User: The target is an ATPase from Actinomycetes, possibly just one domain of it, and the binder is a 71-residue minibinder.

Target: MPLDIAKFNSAYSDARGRVRREGSEVEEEQTRLRDLVPEDASAEHLEWANALIASLAEPAAPPREYSELYHEAAQIQAAAYAIDGTVEEQVEALSTARRRIWEIADRAAPEEAPDIRAMTRSMEHVESGLRDPLWPAEGQSGQDS

Starting binder: SFLLEQAKKMLIELLAGPYRKELSEMSDLMRAQKKVLDSISDDDDSDESLDKIEAVMDSFKILKRMAKKKQ

Predicted structure:
Amino acid sequence: MPLDIAKFNSAYSDARGRVRREGSEVEEEQTRLRDLVPEDASAEHLEWANALIASLAEPAAPPREYSELYHEAAQIQAAAYAIDGTVEEQVEALSTARRRIWEIADRAAPEEAPDIRAMTRSMEHVESGLRDPLWPAEGQSGQDS
Amino acid sequence: SFLLEQAKKMLIELLAGPYRKELSEMSDLMRAQKKVLDSISDDDDSDESLDKIEAVMDSFKILKRMAKKKQ
């Protein structure tokens, strides 16, 4: 019997909210979620679902406050990802944005600069993928792949 | 919202990144997460929507790990 992915997503989201905000007991929520997972679900669905269930027990990361420089870098990255155009135009936008983000990192506090620089490495991976896509260009692949 | 923007960034990076082939072999799981993000308005800051976004981000981390193992 196949796992109902949408139902499981919704149940996990609700369980996560109860654990994080309302102090619900983790083991009770995990038991309830396990009841949604068919015994004969595919190996991939079992691995994914069981890993989500296990993650409820992980401590919440403390909230992090980010600097104005971090938010500026994040906005430059988001704008570059949103550029509509040819592959060449998208790659050029990413390349220009990476340079601007690197300059922000040079001005950032030492404890935050590595996180800002990590944005540029992520963007390098996206540029490489655009040049050798398994996923068709936007408009053909945005919903399915 | 900032959190929704982060989740959409993760999706783009997964679909264009080094594990994109392995993620394409788990497309039903990936499409389900994208569908959740698409259902959330950009200005929605409700606790329910934030829970959904964080749940999707948890799922993306797991799917990335699974894709890495397949490589």
């Amino acid at each position: 019997m196949p796992l109902d992915i949408a139902k499981f997503n919704s149940a996990y989201s609700d369980a996560r909210g109860r654990v994080r905000r309302e102090g619900s007991e983790v083991e009770e929520e995990q038991t309830r979620l396990r009841d949604l997972v068919p015994e004969d679900a595919s190996a991939e669905h079992l691995e994914w679902a069981n890993a989500l269930i296990a993650s409820l027990a992980e401590p919440a990361a403390p909230p992090r406050e980010y600097s104005e420089l971090y938010h500026e870098a994040a906005q430059i990255q988001a704008a570059a990802y949103a550029i509509d155009g040819t592959v060449e135009e998208q790659v050029e936008a990413l390349s220009t944005a990476r340079r601007r983000i690197w300059e922000i990192a040079d001005r950032a506090a030492p404890e935050e600069a590595p996180d800002i620089r990590a944005m540029t490495r992520s963007m390098e991976h996206v540029e490489s993928g655009l040049r050798d896509p398994l996923w068709p260009a936007e408009g053909q692949s945005g919903q399915d792949s | 919202s900032f959190l929704l923007e982060q989740a959409k960034k993760m999706l783009i990076e997964l679909l264009a990144g080094p594990y994109r082939k392995e993620l394409s072999e788990m497309s039903d799981l990936m499409r389900a997460q994208k569908k959740v993000l698409d259902s959330i308005s950009d200005d929605d800051d409700s606790d329910e929507s934030l829970d959904k976004i964080e749940a999707v981000m948890d799922s993306f981390k797991i799917l990335k790990r699974m894709a890495k193992k397949k490589q």

What is the site like?

Model: It is mostly helical, with aromatics such as Y12, W48 and Y81, charged residues such as R16, R21 and E44, and a loop around W135. All structures and outcomes here come from modelling, with no experimental test.

User: Binder Q33 hydrogen-bonds to target N9. With Q33S, would the complex be more or less stable?

Model: About equally stable, by prediction. Serine only grazes N9, so that bond seems dispensable. The starting design remains the running best.

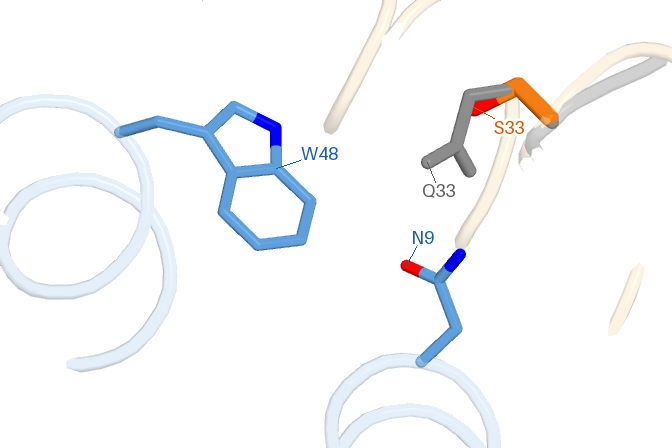
Q33S near target N9 and W48, with the old side chain gray, the new one orange and target residues blue. Each close-up shows one of several predicted models, with close polar atoms joined by dashes; the text follows the consensus of the predictions, so the two can differ.

User: Binder E13 hydrogen-bonds to target Q77 and Y81 and touches S122. After E13D, is binding more or less avid?

Model: Apparently neither; predicted binding is unchanged. The shorter aspartate gives up both bonds but forms one with S122, which may compensate. E13 stays.

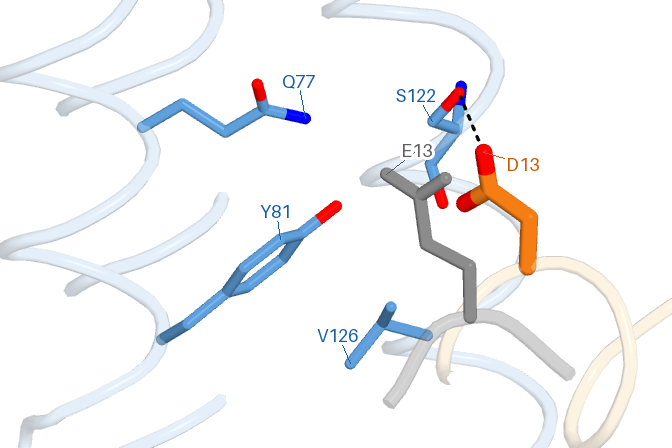
E13D with target Q77, Y81, S122 and V126.

User: Binder K52, in helix 4, has a backbone hydrogen bond with target S13. Which direction does binding move with K52D?

Model: Sharply downward in the prediction, so K52 stays. The variant has no reliable placement on the target, leaving the cause uncertain. Aspartate favors helices less than lysine and adds negative charge to an already acidic stretch; either could matter.

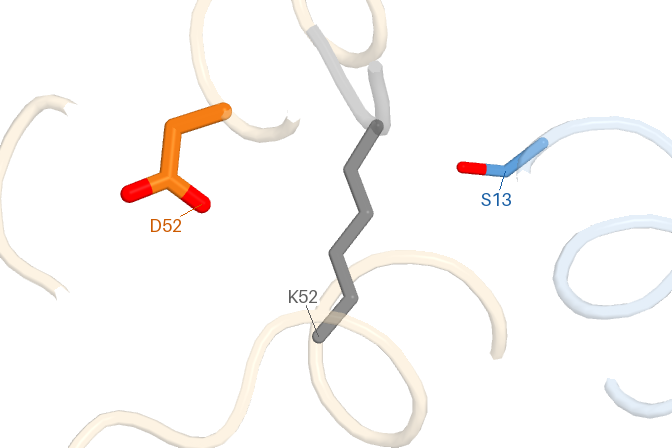
K52D laid onto the earlier design's pose, beside target S13.

User: Binder D58 hydrogen-bonds to target Y12 and forms a salt bridge with R16. How does D58V alter the interaction?

Model: The modelled interaction is essentially unaltered, and D58 stays. Valine rests against target L52, perhaps trading polar bonds for hydrophobic contact. Binder K52 also loses its backbone bond, so that loss alone is unlikely to explain K52D.

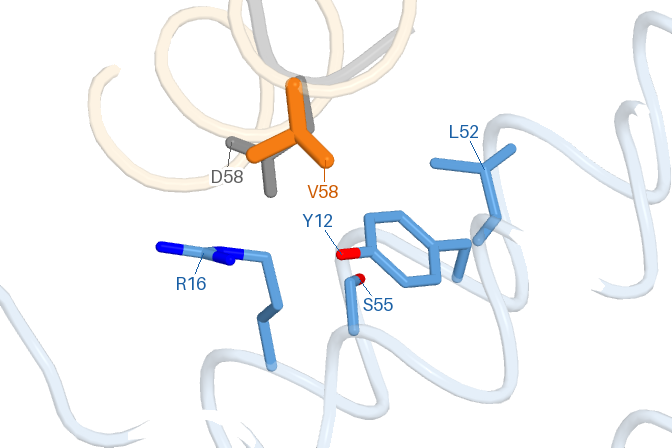
D58V with target Y12, R16, L52 and S55.

User: Binder D47 forms a salt bridge with target R21, and I62 lies against target W48, A51 and L52. Do D47R and I62F together make a weaker binder?

Model: Yes, much weaker by prediction, and neither is kept. The binder shifts: R47 touches R21 with no salt bridge, while F62 leaves W48 and reaches S55. Charge repulsion, the ring's bulk or both could be responsible.

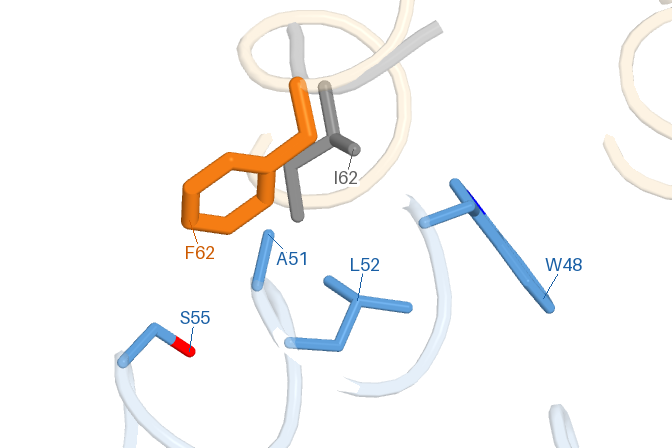
I62F with target W48, A51, L52 and S55.

User: Binder P18, in a loop, touches target H125. Would P18H make the complex more or less stable?

Model: Computed stability is about the same. Histidine finds no lasting partner, suggesting that the H125 contact contributes little. P18 stays.

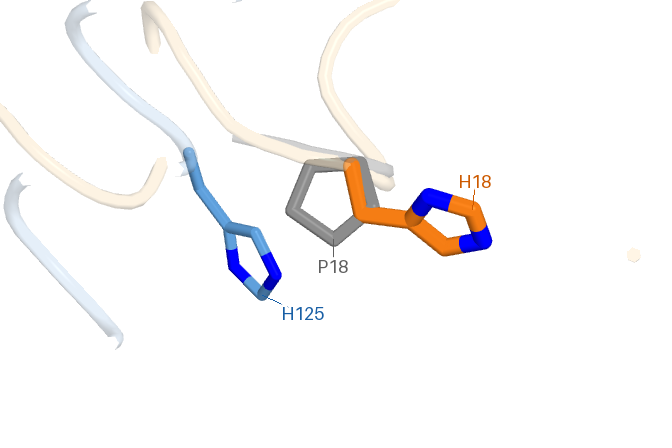
P18H near target H125.

User: Binder K34 touches G142 in the target's tail. After K34R, is binding more or less avid?

Model: Neither, the prediction suggests. Arginine keeps the charge and merely brushes G139; this probably flexible tail seems to offer little grip. K34 stays.

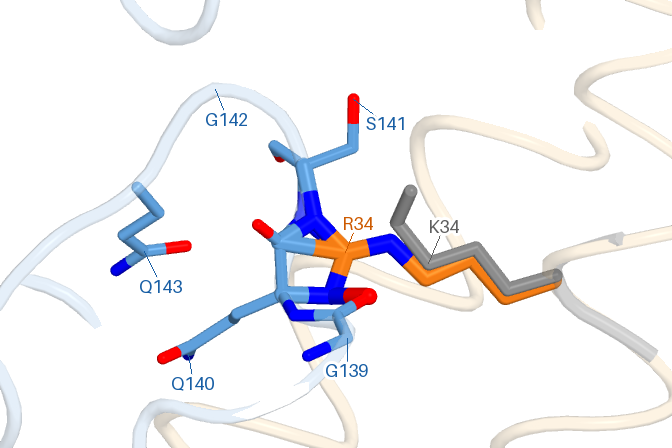
K34R beside target G139 through Q143.

User: Binder F2 lies against target H71, and E48 grazes target S13. Which way does binding move with F2L and E48R?

Model: Nowhere; predicted binding stays flat. Neither new side chain holds a contact, so both positions appear peripheral in this design. Neither edit is kept.

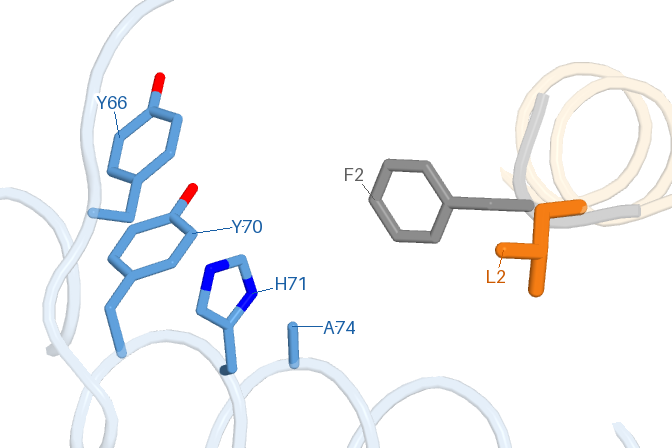
F2L with target Y66, Y70, H71 and A74.

User: How does F2M alone, replacing that same ring beside target H71, alter the interaction?

Model: It leaves the modelled interaction about the same. Methionine also fails to settle on the target, again suggesting that the ring's contact is worth little here. The starting design is still the running best.

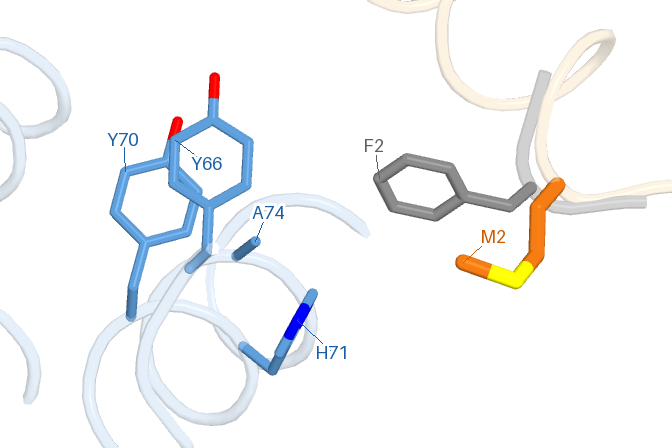
F2M with target Y66, Y70, H71 and A74.

User: In helix 1, binder E5 has no lasting contact and A16 touches target V126. Do E5Q and A16K make a weaker binder?

Model: No, a stronger one by prediction, and this variant becomes the running best. Q5 brushes target A74, Q75 and A78, while K16 keeps the V126 contact. Lysine's longer chain may cover more surface, and both edits make the binder less negative, which could suit an acidic target. Their shares cannot be separated.

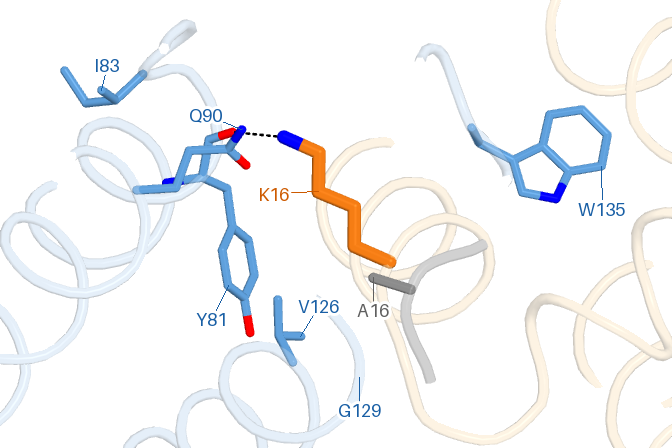
A16K with target Y81, Q90, V126 and W135.

User: Binder M66 lies against target E44, E47 and W48. Would M66F make the complex more or less stable?

Model: About as stable as the running best, by prediction. The ring keeps E47 and W48 but leaves E44. Binder K69 loses its salt bridge to E47 while K16 gains a hydrogen bond to target Q90, so the changes may cancel. M66 stays.

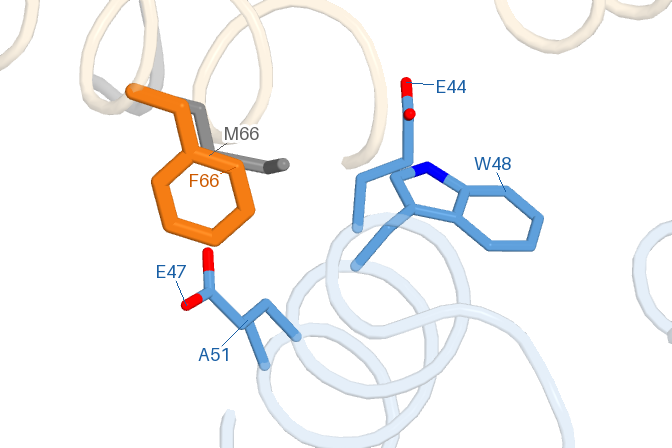
M66F with target E44, E47, W48 and A51.

User: Binder L63 touches target W48, and R65 grazes A51. After L63F and R65W, is binding more or less avid?

Model: Predicted binding looks unchanged. F63 still meets W48 and W65 rests on target E47, but binder E25 comes near the like-charged target E44. Extra aromatic bulk brings no evident net benefit, and neither edit is kept.

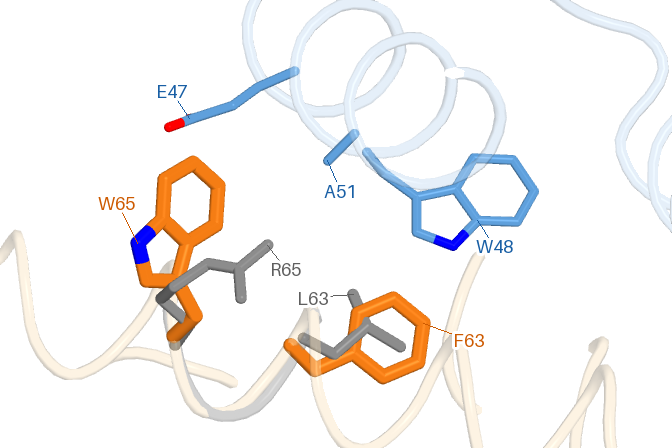
L63F and R65W with target E47, W48 and A51.

User: Binder K21 touches target L134, and E54 forms a salt bridge with target R16. Where does binding move with K21R and E54L?

Model: It stays level in the prediction. The new arginine only skims L134, and leucine lies along R16 without pairing charges. Contact with R16's hydrocarbon stem may stand in for the bridge. Neither edit is kept.

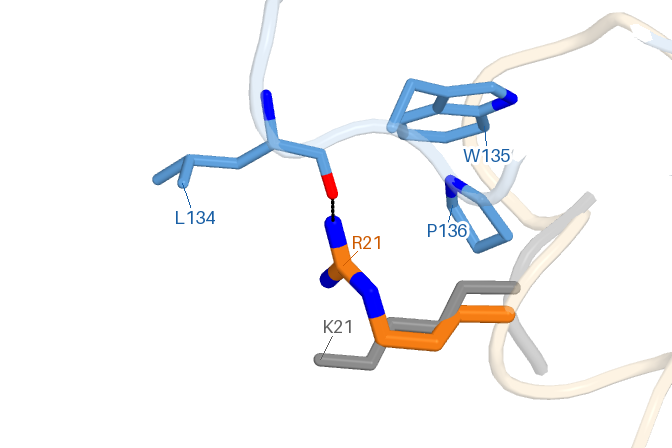
K21R with target L134, W135 and P136.

User: Binder D28 touches target I5 and hydrogen-bonds to H45. How does D28Q alter the interaction?

Model: The computed interaction is about the same. Glutamine makes only glancing contact with both, so this hydrogen bond also seems expendable. D28 stays.

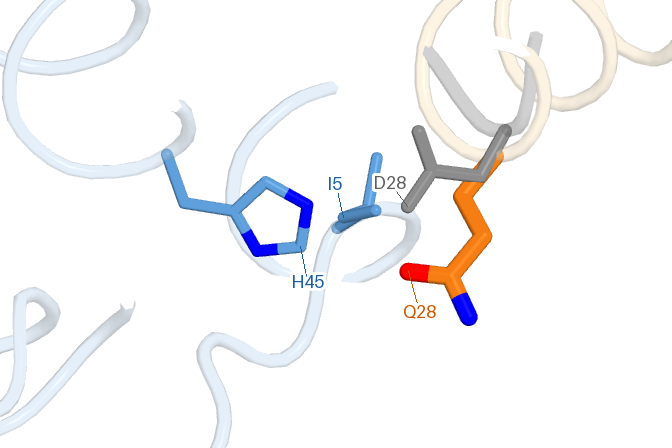
D28Q with target I5 and H45.

User: Binder K9 hydrogen-bonds to target Q77 and lies against Y81. Does K9V make a weaker binder?

Model: No, it is predicted to be stronger, and the edit joins E5Q and A16K in the running best. Valine gives up the bond and nestles against A78 and Y81, a nonpolar patch that probably suits a compact hydrophobic side chain. Elsewhere, binder F2 gains target A74 and P18 gains W135 and P136, while L15, K21 and S24 lose contact with that loop. A slight reseating may therefore contribute.

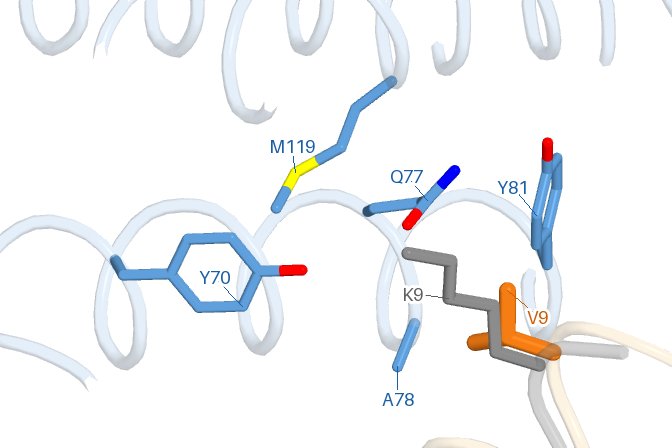
K9V with target Y70, Q77, A78, Y81 and M119.

User: Binder F2 now touches target Y66, Y70, H71 and A74, and Q33 still hydrogen-bonds to N9. Would F2L with Q33R make the complex more or less stable?

Model: Less stable, by prediction, so neither is kept. Leucine loses A74, while arginine keeps a bond to N9. Binder A32 leaves target I5, and R20 loses its bond to the backbone of target D132. F2 may matter more now that it is better seated, or arginine may disturb its neighbors; this variant cannot distinguish the two.

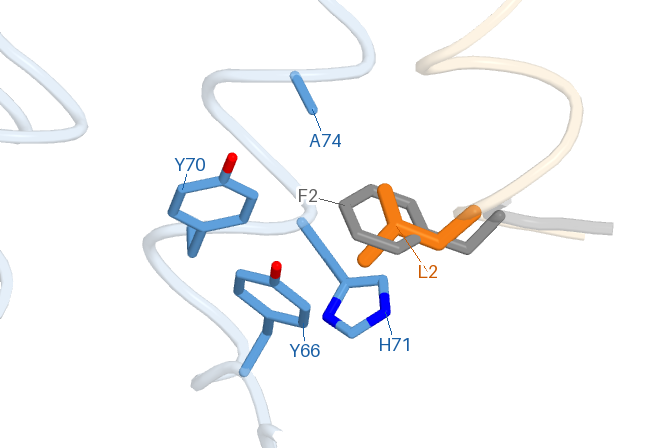
F2L with target Y66, Y70, H71 and A74.

User: Binder D47 still forms its salt bridge with target R21. After D47N, is binding more or less avid?

Model: Apparently neither, in the model, and D47 stays. Asparagine touches R21 without the bridge, perhaps tolerated because binder D51 can also pair with R21. Losing that bridge alone therefore seems insufficient to explain the result for D47R with I62F.

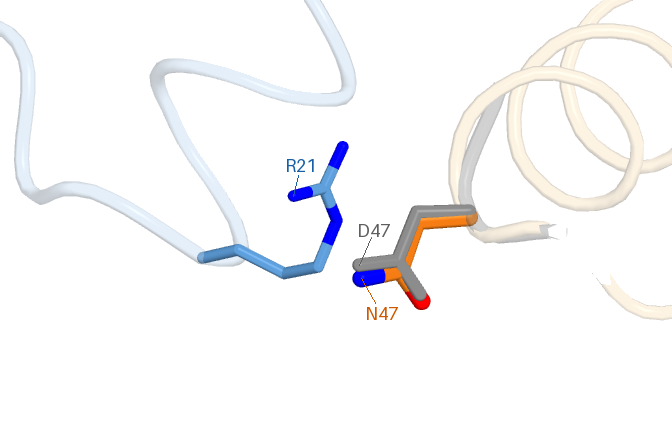
D47N beside target R21.

User: Which design is best overall, and what does this target want?

Model: The best carries E5Q, K9V and A16K. It is predicted to bind far better than the start, with a confidently modelled interface.

Final binder: SFLLQQAKVMLIELLKGPYRKELSEMSDLMRAQKKVLDSISDDDDSDESLDKIEAVMDSFKILKRMAKKKQ

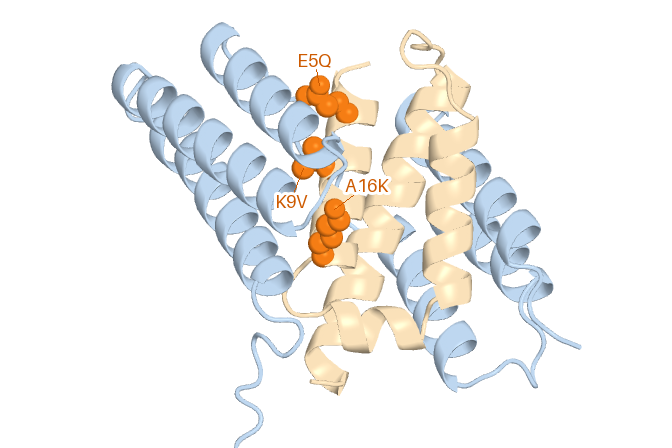
The whole final complex, target pale blue and binder pale orange, with side chains that differ from the start as orange spheres.

The predictions favor compact nonpolar contact from binder helix 1, with V9 against target A78 and Y81, and I12 also on Y81. They favor Q5 and K16 as a pair, near A78 and V126, and support keeping F2 by target Y66, Y70, H71 and A74.

Binder L29, I62, L63 and M66 supply hydrophobic side chains around target W48, where larger aromatics bring no predicted gain. Binder R20 bonds to the backbone of the target's W135 loop, though neither it nor L29 is varied. Acidic binder residues face target R16 and R21, and lysines face E44 and E47, but several individual polar bonds appear replaceable.

The predictions argue most strongly against K52D and against D47R with I62F, and also disfavor F2L with Q33R in the improved binder.